# Shaping a minibinder for a PsbP C-terminal domain-containing protein

Target, a PsbP C-terminal domain-containing protein from Flavobacteriales (possibly one domain of it): MKKITIVFAVVFAQMFFGQRKMLALEINWPEEYEWEVVDKLDKDSIYVRKIIPKGENEKNPSITCQALAIKPPDIYKADFAIKKLKGLPEELTEELPPIKTTVLEKKEESDGFWELFKIENKYHYDYRQDIFQIYSELIYIRQKGNIIYRIYVLVKEKSLSEEFVKKWSKVFKESRLVNE

Starting binder, 66 residues: MKDFNPFAVDVLISLINAFGKEEGIKKFKELDLEGSNIPADFIEKLADYLEQGYSADQALKKADND

Predicted starting complex, target first:
Amino acid sequence: MKKITIVFAVVFAQMFFGQRKMLALEINWPEEYEWEVVDKLDKDSIYVRKIIPKGENEKNPSITCQALAIKPPDIYKADFAIKKLKGLPEELTEELPPIKTTVLEKKEESDGFWELFKIENKYHYDYRQDIFQIYSELIYIRQKGNIIYRIYVLVKEKSLSEEFVKKWSKVFKESRLVNE
Amino acid sequence: MKDFNPFAVDVLISLINAFGKEEGIKKFKELDLEGSNIPADFIEKLADYLEQGYSADQALKKADND
């Protein structure tokens, strides 16, 4: 048993630190809440984290954060992938105010680019909970080499304050791929 | 749709939106996520609505109502 335990600990450490091509993001989430990971996926070509404040109901959290990283096999249709990952804010009901999308900042870099945008006054039917909700989100999409990642925060608000945008923009811009 | 793992649905949508219908569905199937028994006809309808430009929530609602 102790020999097997030692071998397991060594293999376990290699799984976390020895995998040079494992896709992962480092994000310094704001400490306003104690975060709980409610969904995760760790693969060589896709990385997902979804977090909510600890103790809140997964079906109706006050704030949700998600990080997604994807590694396509070759150099890539970044404009195409970004259009798809941004989503299309489309209003399907004529009685609701329109969804507002605002591009806040873009930057081109030597190995890619990034874009920060917000989607406000988003009406959606949560099919999983059978409820109608209004929320806003701040989204950061970045291409770095052949990796695309998207980080967002979603809140039950009709719009995002300048203070909220400034705070969360900093969090997203300071994010990085692990093993860069 | 009410029986489907919500996490698996979210991953499926992300892959379709990032890689397109054909490659996204292929990658989703390769993941073989636990509890992911989403019917092939639902996946096809969902992907078609996503390619038409509907948001994730709208595409899910439409695929569920089809």

The site spans target strands (D39, L41, I46, V48, I70, Y125), loops (P72, P73, Y127, R128) and a helical stretch (K84, L85). The binder initially engages it mostly through helix 1. All structures here are modeled, so every effect on binding is a prediction rather than a measurement.

Edits name binder residues. Each candidate is compared with the parent sequence, the best design so far.

## 1. N17G/A18L

In helix 1, N17 touches target K84 and A18 touches target I70. What does N17G/A18L do?

Result: It is predicted to impair binding, and no reliable pose emerges. Glycine may destabilize the helix, or leucine may crowd the interface.

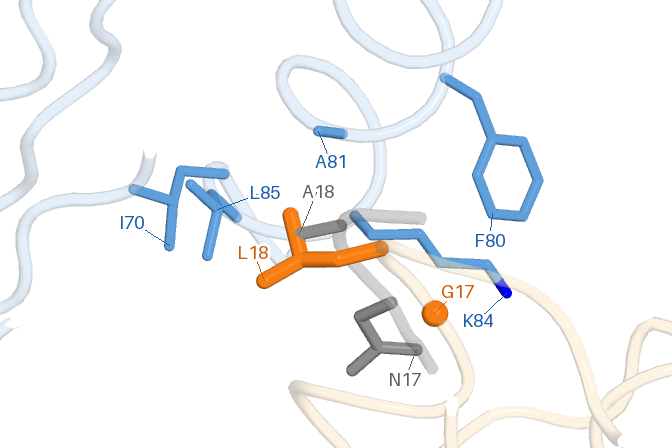
N17G/A18L with target I70, K84 and L85; close-ups show old side chains in gray, new ones in orange and target residues in blue. Dashes in these pictures mark polar contacts in a single prediction; a bond that most other predictions lack is treated as absent in the text.

## 2. E51F/S55T

Helix 3's E51 grazes target K84, and loop residue S55 grazes target L88. Does E51F/S55T matter?

Result: Predicted binding is about the same, so the parent stays. F51 meets target F80 and K84 without evident benefit, while T55 makes no lasting contact.

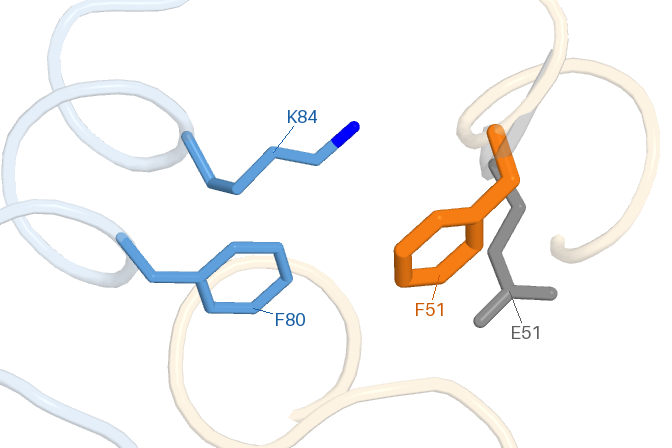
E51F with target F80 and K84.

## 3. F19L/G53H

F19, in helix 1, rests against target I70 and P72, while loop residue G53 skims target L88. How does F19L/G53H fare?

Result: The candidate is expected to be a weaker binder, with an uncertain pose. Losing the ring may hurt, although histidine could also strain the loop.

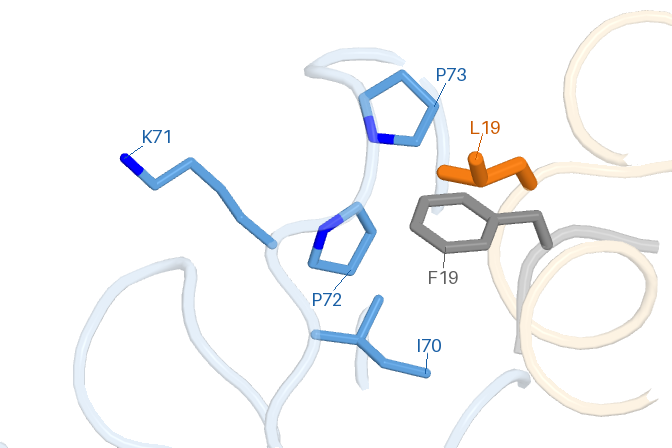
F19L with target I70, K71, P72 and P73.

## 4. F7Q/D10E

Within helix 1, F7 lies against target D39 and V48, and D10 has no regular partner. What follows from F7Q/D10E?

Result: Weaker binding is predicted, and the binder cannot be placed reliably. Polar glutamine is probably a poor substitute for a ring covering the strands.

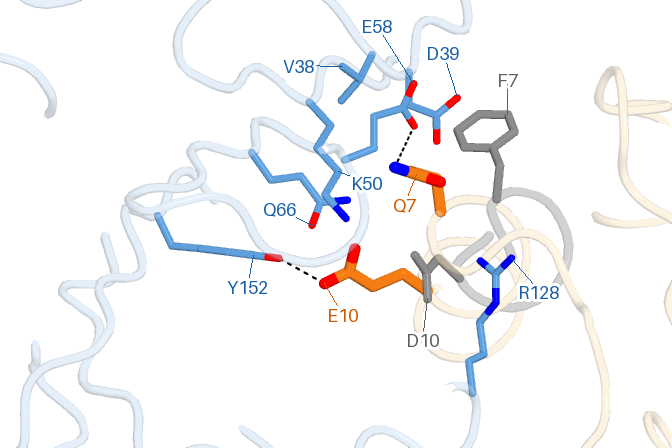
F7Q/D10E with target residues including D39, Q66 and R128.

## 5. P6Y/A18D

Helix 1's P6 touches target R128, and A18 touches target I70. What about P6Y/A18D?

Result: The pair is predicted to impair binding, leaving the pose in doubt. Aspartate may bury a charge beside nonpolar target I70, though tyrosine could share the blame.

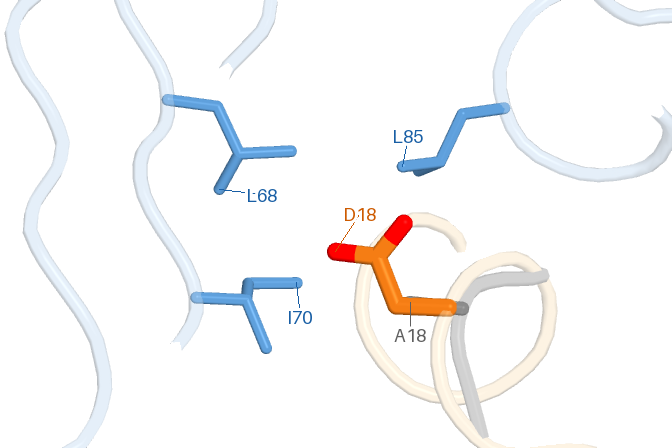
A18D, laid onto the parent's pose, with target L68, I70 and L85.

## 6. N5K/N17Y

Loop residue N5 has no consistent contact, and N17 touches target K84. How does N5K/N17Y compare?

Result: This is expected to be a much stronger binder and becomes the parent. K5 forms a salt bridge with target D39, Y17 covers target K84 and L85, and A18 reaches target P72. Charge pairing and broader nonpolar contact may both contribute.

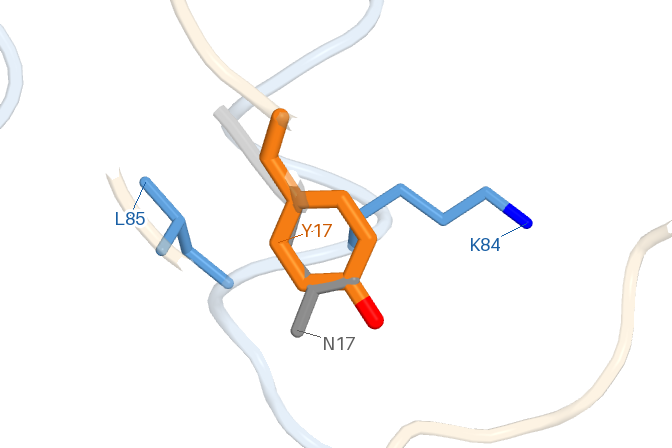
N17Y with target K84 and L85.

## 7. F19Y/D41S

F19 now touches target S45, I70, P72 and P73, while helix 3's D41 lacks a stable partner. What does F19Y/D41S change?

Result: It is predicted to improve binding and is carried forward. Y19 gives up target I70 but hydrogen-bonds to the backbone of target K71, plausibly through its hydroxyl. S41 remains unengaged. The binder's N-terminal loop also gains contacts with target Y127 and R128.

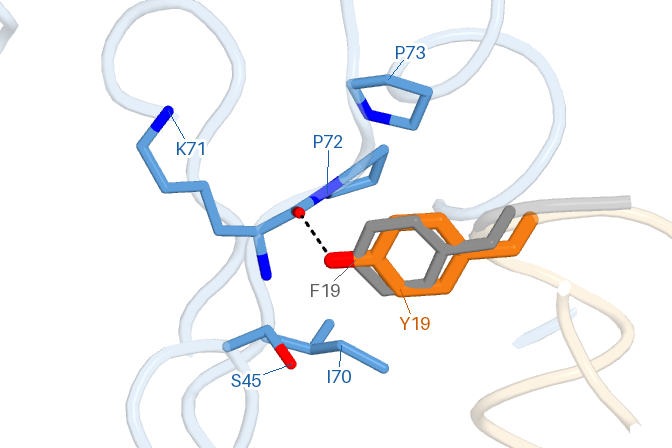
F19Y with target S45, I70, K71, P72 and P73.

## 8. V9L/S14D

In helix 1, V9 touches target Y127, and S14 brushes target I46, L68, I70 and L85. What is the effect of V9L/S14D?

Result: A weaker binder is expected. L9 loses target Y127, and the N-terminal loop sheds contacts. D14 meets target L85, in nonpolar surroundings that probably disfavor a charge.

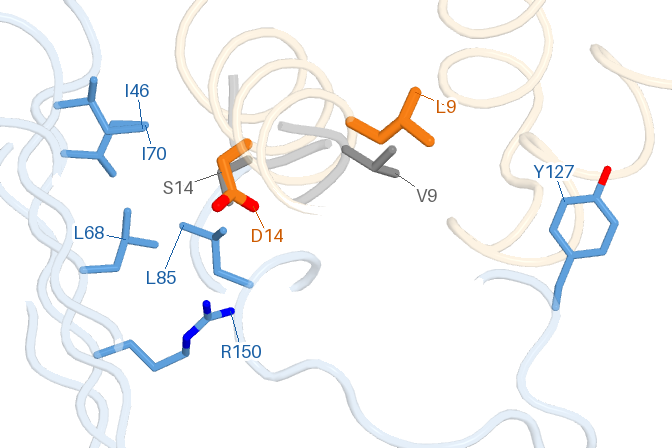
V9L/S14D with target I46, L68, I70, L85 and Y127.

## 9. K5E/P6D

K5 pairs with target D39, and P6 touches target R128. How does K5E/P6D perform?

Result: It is predicted to impair binding severely. Both new residues disengage and the pose shifts, although binder D3 now pairs with target R128. Acidic side chains near target D39 probably replace attraction with repulsion.

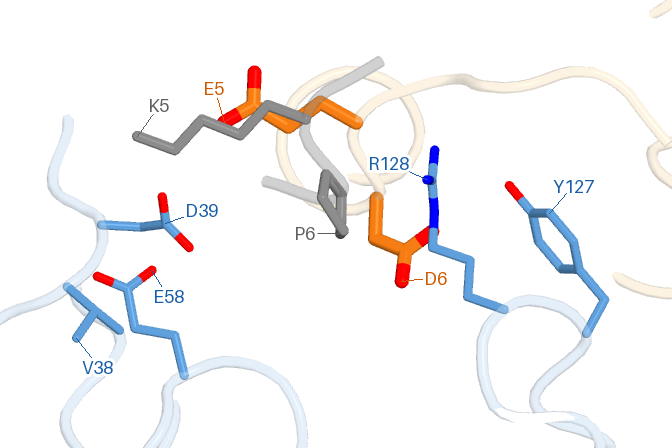
K5E/P6D with target D39, E58, Y127 and R128.

## 10. Y17I/Y19N

Y17 covers target K84 and L85, while Y19 touches target S45, P72 and P73 and bonds to the K71 backbone. What happens with Y17I/Y19N?

Result: The candidate is expected to be a far weaker binder. I17 touches target A81 and K84, but N19 only grazes the target. The pose moves and K5's salt bridge breaks, suggesting that the rings help seat helix 1.

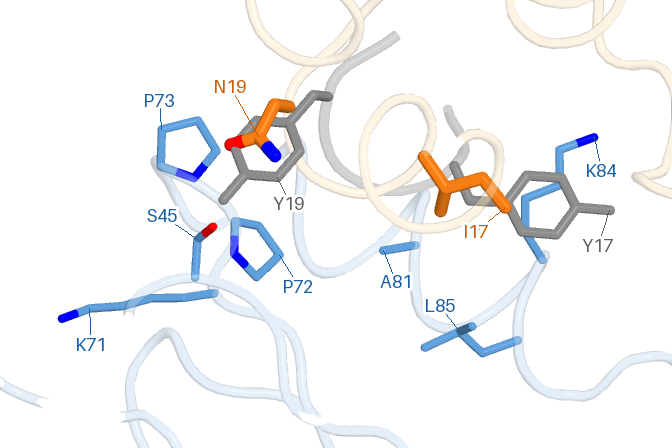
Y17I/Y19N with target K71, P72, P73, A81, K84 and L85.

## 11. M1Q/D64E

Terminal M1 touches target R128. Helix 4's D64 contacts and hydrogen-bonds to target Y125, close to the like-charged target D130. Where does M1Q/D64E lead?

Result: Binding is predicted to weaken. Q1 disengages, and E64 trades target Y125 for a salt bridge with target R128. That gain apparently cannot offset the losses, which include K2's and F4's contacts with target Y127.

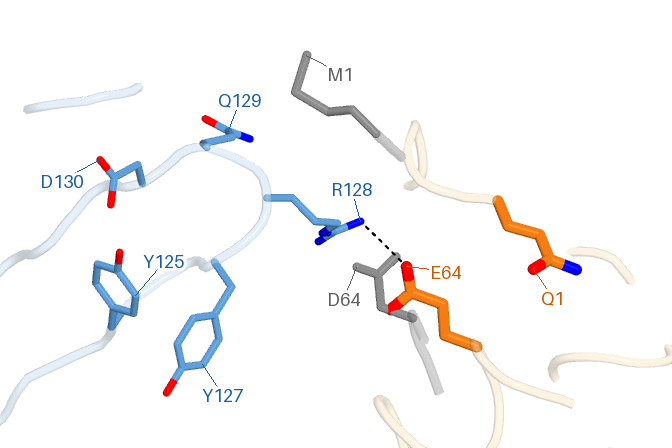
M1Q/D64E with target Y125, Y127, R128 and D130.

## 12. F4Y/L33I

Loop residue F4 touches target Y127 and hydrogen-bonds to it through the backbone; L33, in another loop, skims target L41. Does F4Y/L33I alter binding?

Result: Little change is predicted, and the parent stays. Y4 keeps both interactions, as might be expected of a similar ring. I33 disengages, and the contacts of M1 and K5 disappear without an evident net cost.

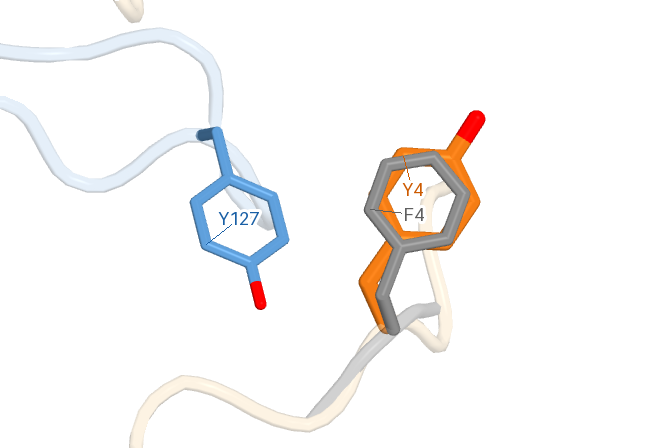
F4Y with target Y127.

## 13. F4W/D64N

F4 engages target Y127, and D64 engages target Y125 near target D130. What does F4W/D64N bring?

Result: This is expected to be a stronger binder and becomes the parent. W4 preserves F4's interactions. N64 keeps target Y125 and adds a hydrogen bond to the backbone of target Y127. A neutral amide probably also relieves repulsion from target D130, though the two edits' contributions cannot be separated.

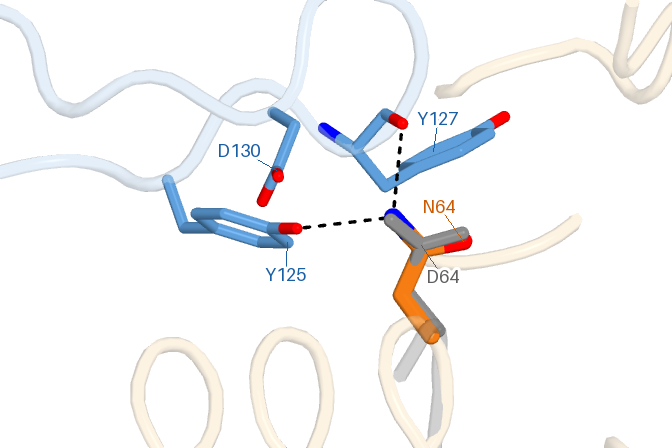
D64N with target Y125, Y127 and D130.

## 14. F7L/L31Q

F7 spans target D39, K40, L41 and V48, and helix 2's L31 touches target L41 and K43. How does F7L/L31Q turn out?

Result: The edits are predicted to impair binding. L7 retains only target D39 and V48, and Q31 makes only glancing contacts. Reduced nonpolar coverage around target L41 is a likely cause.

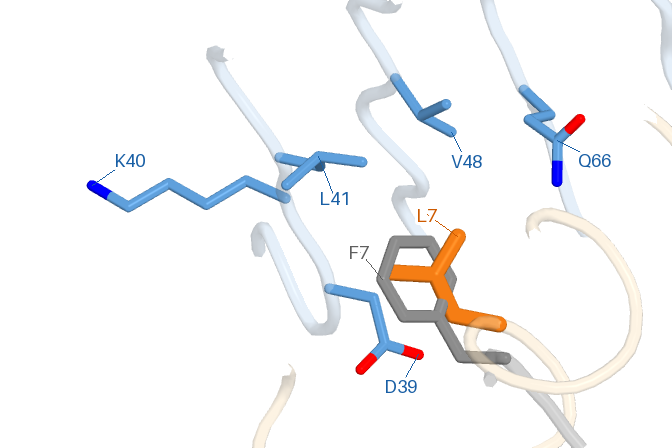
F7L with target D39, K40, L41 and V48.

## 15. K2W/A18Y

Loop residue K2 touches target Y127, and A18 sits against target I70 and P72. What comes of K2W/A18Y?

Result: Much weaker binding is predicted. W2 keeps target Y127, and Y18 reaches target L68, I70, A81 and I148, while L15 loses target I46. The added contacts do not explain the decline, but every larger residue at position 18 accompanies a setback, hinting at limited room.

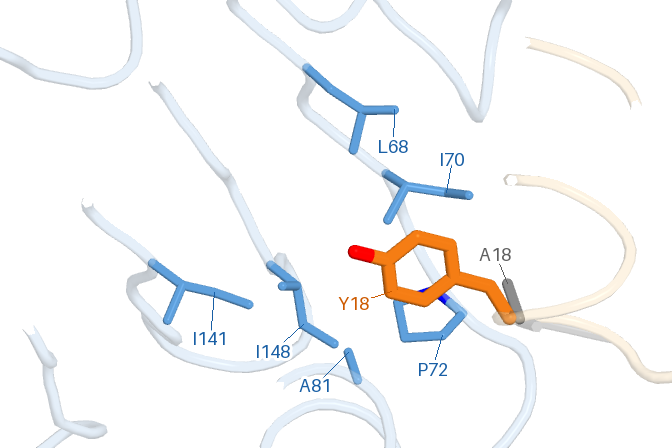
A18Y with target L68, I70, P72, A81 and I148.

## 16. D57E/L60K

In helix 4, D57 touches target H124 and Y125 and bonds to the latter's backbone; L60 also touches target Y125. What does D57E/L60K do?

Result: Binding is expected to be essentially unchanged, so the parent stays. E57 keeps target H124 and the hydrogen bond, and K60 still meets target Y125, perhaps using its nonpolar stem as leucine would.

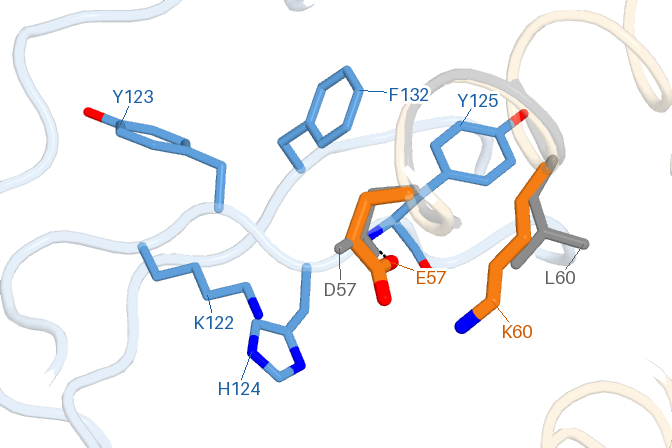
D57E/L60K with target H124, Y125 and F132.

## The resulting design

The best design is candidate 13, carrying F4W/N5K/N17Y/F19Y/D41S/D64N: MKDWKPFAVDVLISLIYAYGKEEGIKKFKELDLEGSNIPASFIEKLADYLEQGYSADQALKKANND

It is expected to be a much stronger binder than the starting design, and its interface is modeled with confidence.

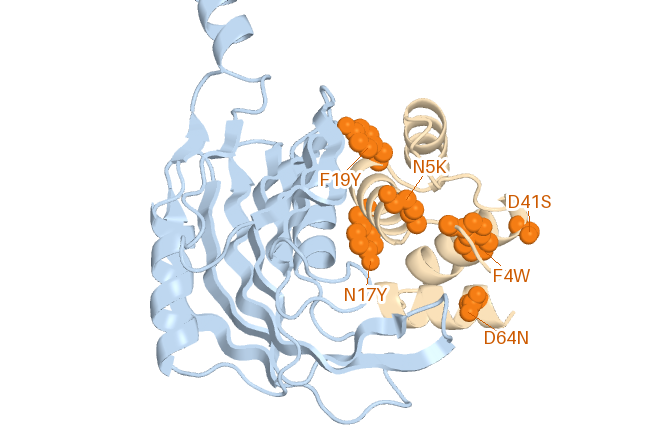
The final complex, with the target in pale blue, the binder in pale orange and side chains that differ from the start as orange spheres.

## What this target wants

Because the edits come in pairs, single-position preferences are inferences. Along helix 1, the predictions favor aromatic rings around a small residue: F7 over target L41 and V48, Y17 against target K84 and L85, Y19 beside target K71–P73, and alanine at 18. Nonpolar V11, L15 and L31 cover target L41 and I46.

Elsewhere, they favor a positive charge at position 5 for target D39, a ring at 4 and valine at 9 against target Y127, and a neutral amide at 64 to hydrogen-bond with target Y125 and Y127.

They disfavor acidic residues at binder positions 5, 6, 14 and 64, bulk or charge at 18, a polar residue at 31, and loss of the rings at 7, 17 and 19.